# Designing an antibody Fv against a DUF5619 domain-containing protein

Target, a DUF5619 domain-containing protein from Archaeoglobales: MEVEVKIKDYEIDFEKATSLANSIASNFGEAMLLSWCDYKRGVRNPDVECCGENSWEIYAKNRGGNLKIKINEDYAFMFRIQ

Starting antibody, numbered sequentially along each chain: VH: DVQLQESGPSLVKPSQTLSLTCSVTGDSISSDDWSWIRKFPGNRLEYMGYVFNDEDTHYNPSLKSRISITRDTSKNQYYLDLNSVTTEDTATYYCANDLLDYWGQGTLVTVSA VL: DIVLTQSPATLSVTPGNSVSLSCRASQSVYFNLHWYQQKSHESPRLLIKYTFLRNSGIPSRFRGRGRGTRFRLSINSVETEDFGMYFCQQDFQTSVTFGGGTKLEIK

Predicted complex (target, then binder):
């Protein structure tokens, strides 16, 4: 499942993006944030040396990640919903 | 809910291997990373490492030559082995999940001759 | 290793007052800074993850802020159940370390 949020005329930062993503995810069940990527700053969590630029997403999918939330082209978050 | 419980010896002699078990209930251990953390006298916490599967482990570099974390999914348990212990390894040992939001109650292990 | 330095070591407060606890990292950890509470004879309890995200069931009087090397945990209107140890922890990249702790005690 993937949710994409487009926010026009407002530059959302990581703190607000994370809070928004968590709020959205909570509407689908008990949500656990597994991994994320900050494309603006090129930071990802976890930062795995192998597996290329999508390593954070593969990490989450291997651990039952079933919801991806994208905010603009700036942030993406992987959750496990139960 | 997820629950974790440490078990193992409370006393280990120097140069021996400290071996602990974490029993997990309420979730399958195959769905998360599972960590060991210890608290020294004086309230200092040290992250020891995690296991996800036999091929995906991560250890604190300060322990890398001495530590092994393994799991048994059929028993829903994971294990800590710390080799060649000294009195400086005396601590309360905790098991926890990867995000460190579910912790066991802790078990005190004393290393003494 | 990334060293986390917590201050003050001990903070005495009267219930109802507000406090702010400090955590400083020896190098940038981005937002990968988490806060725990540990009461006597209990396991650590995760309060705040990723600097500002309250864990499930954590009262809104706990608030985190910061970025990079400087972080704070605020507790508005401290309640009697809030006394105990508070630790910060970082997990930036391949490193995981804890701060030395701040003891919050009744004045």

All structures and binding effects here are predicted by computation rather than measured.

## Design 1

Problem: Indicate whether light Y30→V + light F52→V raises, lowers or preserves predicted binding.

Solution: It lowers it sharply. In the starting design, light Y30 lies against target W36, R41 and V43 and hydrogen-bonds to D38, while light F52 covers target F14, E15 and T18. Valines probably cannot fill the space of these rings, though the variant cannot be placed reliably. The starting design remains the current lead.

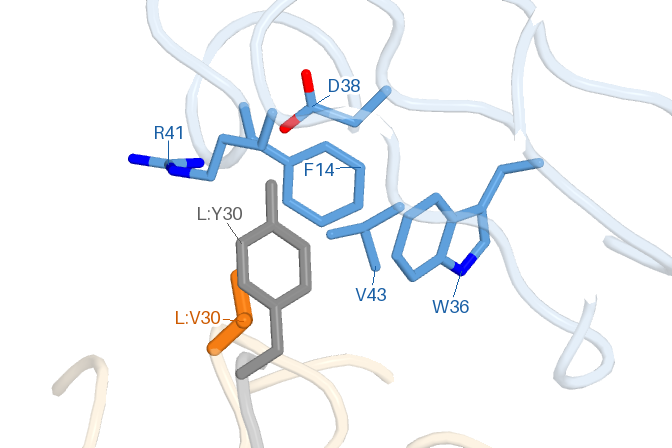
Light Y30→V near target F14, W36, D38, R41 and V43, with the old side chain gray, the new one orange and target residues blue. Dashes in these pictures mark polar contacts in a single prediction; the text goes by what most predictions agree on, which may be fewer bonds.

## Design 2

Problem: How does light Y30→N affect the computed thermodynamic favourability of binding?

Solution: It goes down, and the binding geometry becomes uncertain. Asparagine can form hydrogen bonds, but it probably lacks the reach to meet target D38 and the broad face to cover W36 and V43.

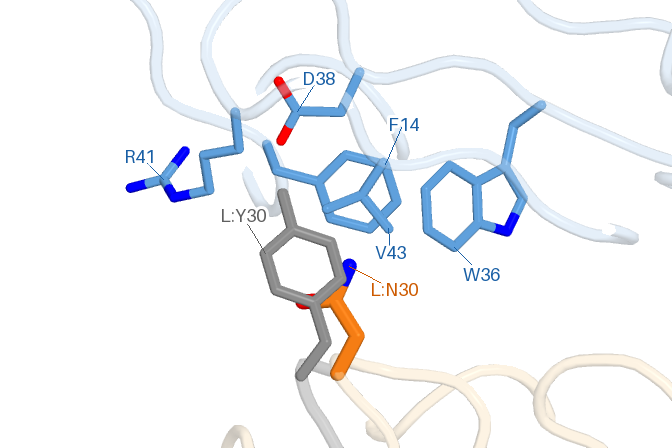
Light Y30→N near target F14, W36, D38, R41 and V43.

## Design 3

Problem: Would heavy D98→E hurt the antibody's grip on the target?

Solution: No, binding is expected to hold steady. Both acids hydrogen-bond to target Y59, so the extra length seems to add little here. The mutation is not kept.

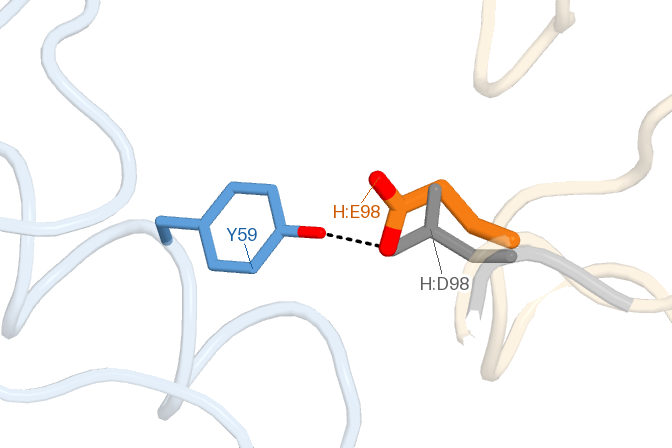
Heavy D98→E beside target Y59.

## Design 4

Problem: Good or bad for predicted binding: light F31→L?

Solution: Good, and this becomes the current lead. In CDR-L1, phenylalanine meets only target F14, whereas leucine also reaches E15 and T18, suggesting that a branched side chain fits this helix better.

Nearby contacts shift too. Light N32 and Y50 trade their hydrogen bonds to target N45 for ones to W36 and the L33 backbone, respectively. Light K49 gains contact with target M32, while light F52 leaves target F14.

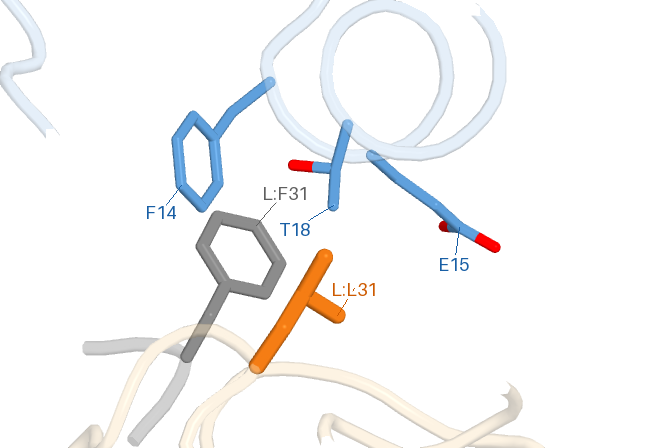
Light F31→L beside target F14, E15 and T18.

## Design 5

Problem: Is heavy D56→Y + heavy L99→Y + light D91→T + light Q93→T predicted to be a stronger or weaker binder than the current lead?

Solution: A much weaker one, with no dependable bound structure. In the lead, heavy D56 forms a salt bridge with target R63, heavy L99 rests on target M32 and L34, light D91 grazes target N45, and light Q93 hydrogen-bonds to target R44 and N45. Lost charge pairing or crowding by tyrosine could be responsible, but the effects cannot be separated.

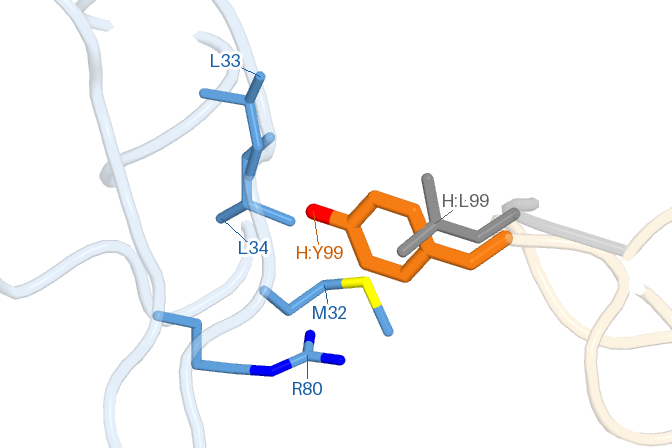
Heavy L99→Y, laid onto the earlier design's pose, near target M32, L33, L34 and R80.

## Design 6

Problem: Does heavy D33→G + light F52→L raise, lower or preserve modelled binding?

Solution: It preserves it, and neither mutation is kept. Glycine gives up heavy D33's salt bridge to target R63, but heavy D98 forms one instead, perhaps compensating. Where light F52 covers target E15, T18 and S19, leucine retains only E15.

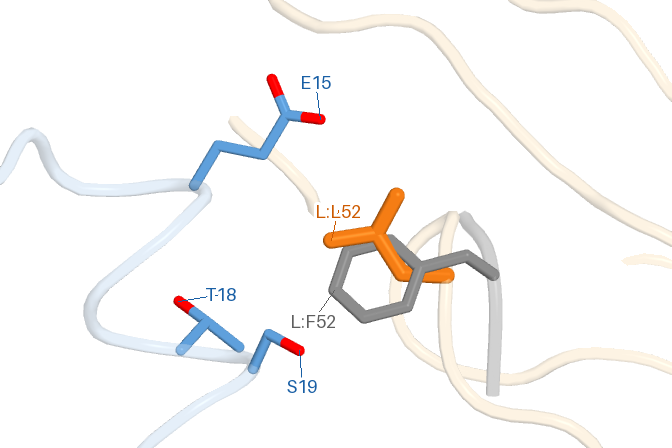
Light F52→L beside target E15, T18 and S19.

## Design 7

Problem: What happens to the computed favourability of binding with light S95→N?

Solution: It is essentially unaffected. Neither side chain at this CDR-L3 position makes lasting contact with the target, which probably explains the indifference. Serine stays.

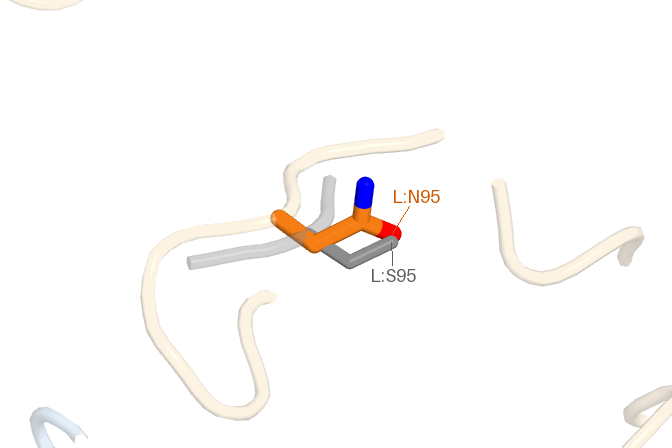
Light S95→N, with no target residue close enough to draw.

## Design 8

Problem: Would heavy D33→E loosen the antibody's hold?

Solution: No, predicted binding stays about level. Glutamate keeps the salt bridge to target R63, lies against that residue and gains a hydrogen bond to target Y59. Heavy D98 loses its own bond to that tyrosine, so the exchange may cancel out. The current lead stands.

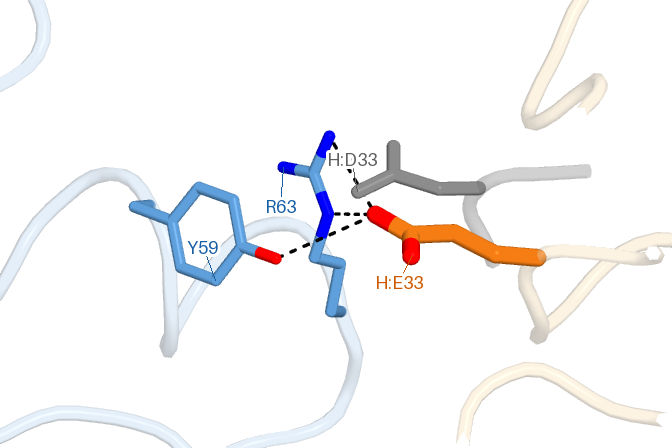
Heavy D33→E beside target Y59 and R63.

## Design 9

Problem: Good or bad for modelled binding: heavy D98→E + light N55→H?

Solution: Good, and both mutations enter the current lead. Heavy E98 keeps the hydrogen bond to target Y59. Light H55 in CDR-L2 brushes target M32, where asparagine has no stable contact, while light K49 loses its contact with that methionine. These small shifts do not clearly explain the gain. Heavy D98→E was neutral in design 3, but the histidine is untested alone.

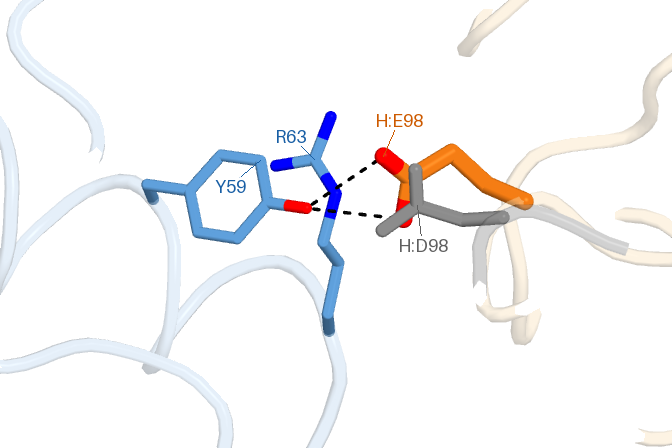
Heavy D98→E near target Y59 and R63.

## Design 10

Problem: Which better describes heavy F52→R + heavy D101→E + light Y30→R + light S56→R: a stronger predicted binder than the current lead, or a weaker one?

Solution: A far weaker one, whose position on the target is unresolved. Arginines replace heavy F52's ring on target N62, light Y30's ring on target F14, W36 and V43, and light S56, which hydrogen-bonds to target E30. Heavy D101, against target M32, grows longer. Burying charge at light 30 is a plausible cost, though any of the mutations may contribute.

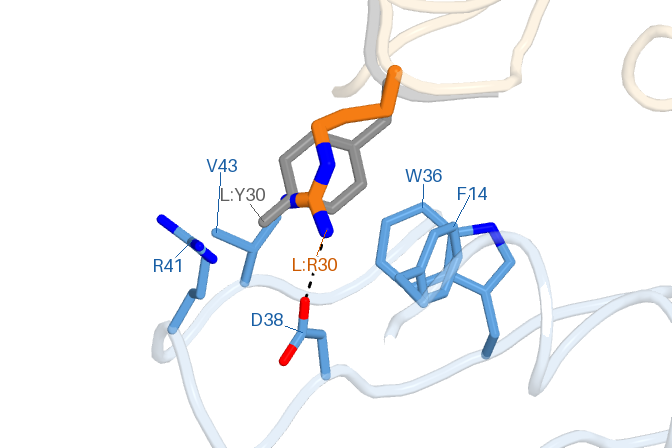
Light Y30→R near target F14, W36, D38, R41 and V43.

## Design 11

Problem: Indicate whether heavy F52→Y raises, lowers or preserves expected binding.

Solution: It preserves it. The CDR-H2 ring still rests on target N62, and tyrosine adds a hydrogen bond to it. That bond may only repay the cost of taking the hydroxyl out of water. Phenylalanine stays.

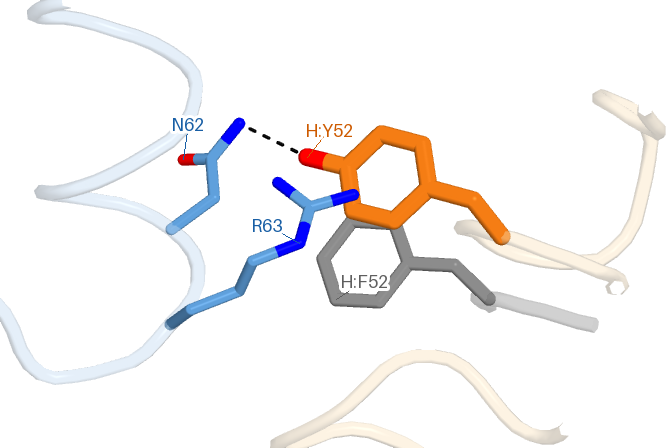
Heavy F52→Y beside target N62 and R63.

## Design 12

Problem: How does the predicted favourability of binding respond to heavy L99→M + light Y30→V + light L31→T + light S56→T?

Solution: It falls steeply. Heavy M99 keeps target L34 but loses M32. Light V30 only skims target W36 and V43, light T31 keeps target F14 but loses E15 and T18, and light T56 lacks the hydrogen bond to target E30. Light F92 also leaves target W36. Gains elsewhere, such as light N32 bonding to target N45, apparently cannot offset the thinner packing.

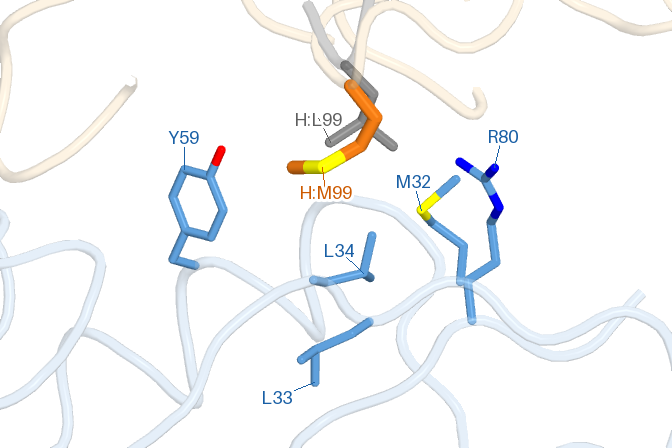
Heavy L99→M near target M32, L33, L34, Y59 and R80.

## Design 13

Problem: Would heavy F52→Q + light Y30→W + light L31→V + light Y50→T hurt the antibody's grip?

Solution: Yes, it is predicted to weaken binding greatly. Light W30 still covers target W36 and V43 but loses F14 and the bond to D38. Light V31 reaches only target F14, light T50 scarcely meets target L33, and heavy Q52 leaves target N62. Heavy E98 gains a salt bridge to target R63, but the combined loss of packing seems to matter more.

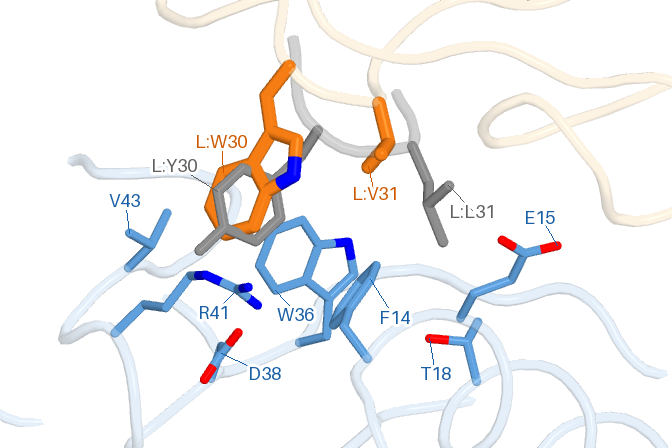
Light Y30→W + light L31→V near target F14, E15, T18, W36, D38, R41 and V43.

## Design 14

Problem: Good or bad for computed binding: light Y50→L?

Solution: Very bad. Leucine still contacts target L33, as tyrosine does, while light S56 loses its hydrogen bond to target E30. The contacts only partly explain so large a drop; the flat ring may help seat CDR-L2 against the target's strand.

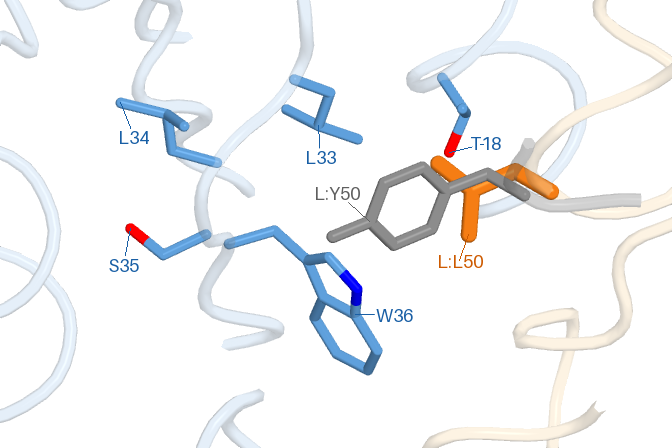
Light Y50→L near target T18, L33, L34, S35 and W36.

## Design 15

Problem: Is light L31→A + light Q93→L expected to bind more strongly or more weakly than the current lead?

Solution: Far more weakly, and no trustworthy complex emerges. Alanine is probably too short to span target F14, E15 and T18. Light Q93 bonds to target N45 through its own backbone, which leucine could also do, but a greasy side chain may suit these polar surroundings poorly. Either mutation could be at fault.

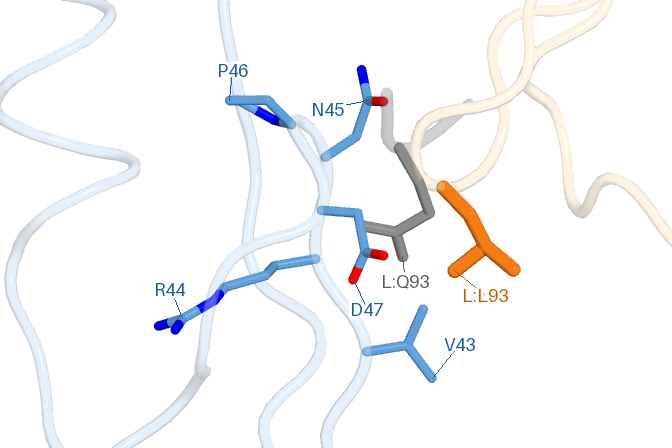
Light Q93→L near target V43, R44, N45, P46 and D47.

## Design 16

Problem: Does light Y30→K raise, lower or preserve predicted binding?

Solution: It lowers it greatly, leaving the bound arrangement uncertain. Lysine could in principle pair with target D38, but target R41 is also close, and a flexible charged chain is probably a poor substitute for a ring against target F14, W36 and V43.

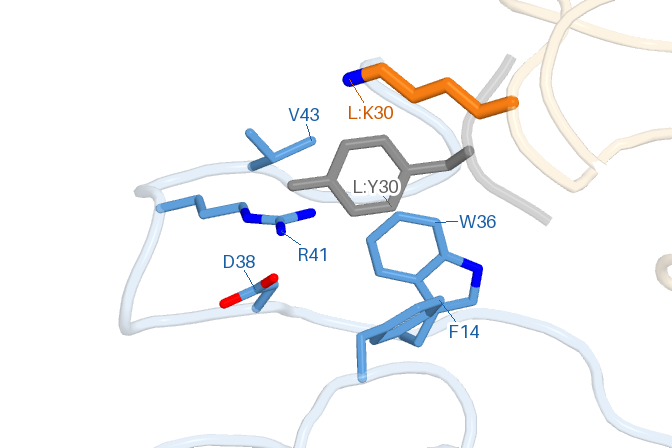
Light Y30→K near target F14, W36, D38, R41 and V43.

## Design 17

Problem: How is the modelled favourability of binding affected by heavy S31→N + heavy D56→E + heavy L99→Q + heavy D101→N?

Solution: It goes up, and all four mutations join the current lead. Heavy D56 no longer has a stable partner in the preceding lead, whereas the longer E56 forms a salt bridge with target R63. In CDR-H3, Q99 keeps contact with target M32 and L34, and N101 with target M32. Heavy 31 has no persistent contact before or after. The salt bridge is a plausible contributor, but it is not tested alone.

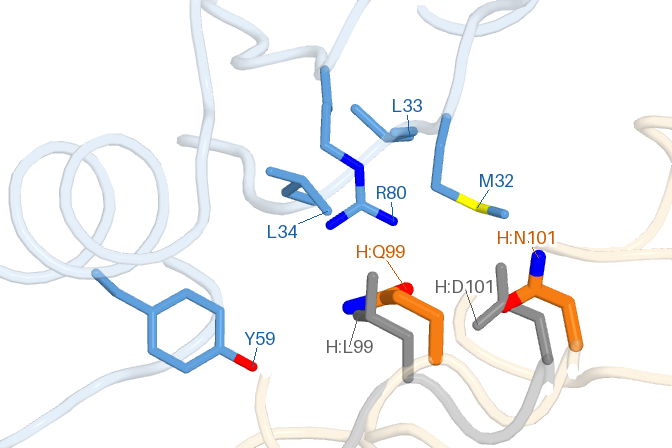
Heavy L99→Q + heavy D101→N near target M32, L33, L34, Y59 and R80.

## Design 18

Problem: Would heavy D33→G hurt the antibody's grip on the target?

Solution: No, it is predicted to improve it, and the mutation is kept. Glycine surrenders the CDR-H1 salt bridge to target R63, but heavy E98 now forms one and settles against target Y59 and R63. Removing one acid may give its neighbour room and relieve repulsion. The same mutation brought no net gain in design 6, where it came with light F52→L and, among other differences, heavy 98 was the shorter aspartate.

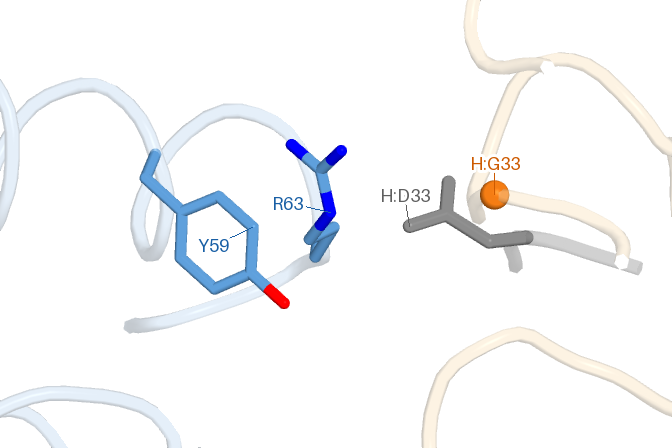
Heavy D33→G beside target Y59 and R63.

## The resulting antibody

Design 18 is the best overall, with far better predicted binding than the start. It carries heavy S31→N + D33→G + D56→E + D98→E + L99→Q + D101→N and light F31→L + N55→H.

Final sequence: VH: DVQLQESGPSLVKPSQTLSLTCSVTGDSISNDGWSWIRKFPGNRLEYMGYVFNDEETHYNPSLKSRISITRDTSKNQYYLDLNSVTTEDTATYYCANEQLNYWGQGTLVTVSA VL: DIVLTQSPATLSVTPGNSVSLSCRASQSVYLNLHWYQQKSHESPRLLIKYTFLRHSGIPSRFRGRGRGTRFRLSINSVETEDFGMYFCQQDFQTSVTFGGGTKLEIK

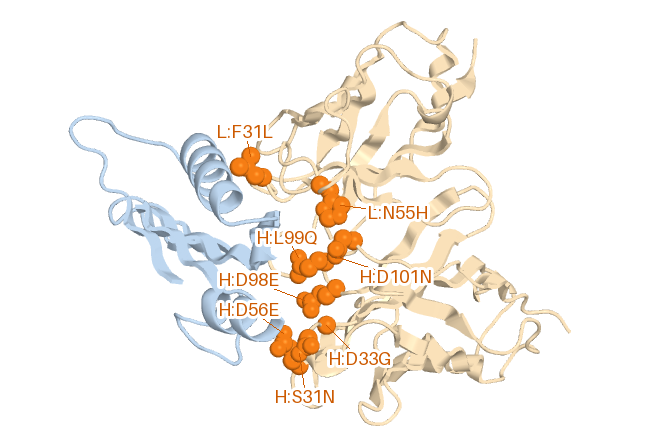
The whole final complex, with the target pale blue, the antibody pale orange and side chains that differ from the start as orange spheres.

## What this target wants from a binder

On the light chain, the predictions favor close aromatic and aliphatic packing: tyrosine at 30 against target F14, W36 and V43, leucine at 31 against target F14, E15 and T18, and tyrosine at 50 over target L33. Light F52 and F92 extend this surface, and light N32, S56 and Q93 add hydrogen bonds to target W36, E30 and N45, respectively.

On the heavy chain, the favored design pairs target R63 with long acids at 56 and 98, with glycine at 33 apparently leaving room. Heavy 52 accepts phenylalanine or tyrosine against target N62, and the amides of heavy Q99 and N101 can cover the patch around target M32.

The predictions argue against asparagine or lysine at light 30 and leucine at light 50. Every combination that replaces light Y30 or shrinks light L31 also fares much worse. An added hydrogen bond need not improve predicted binding, especially when it displaces a neighbour's, so each polar contact is best judged together with the residues that share its partner.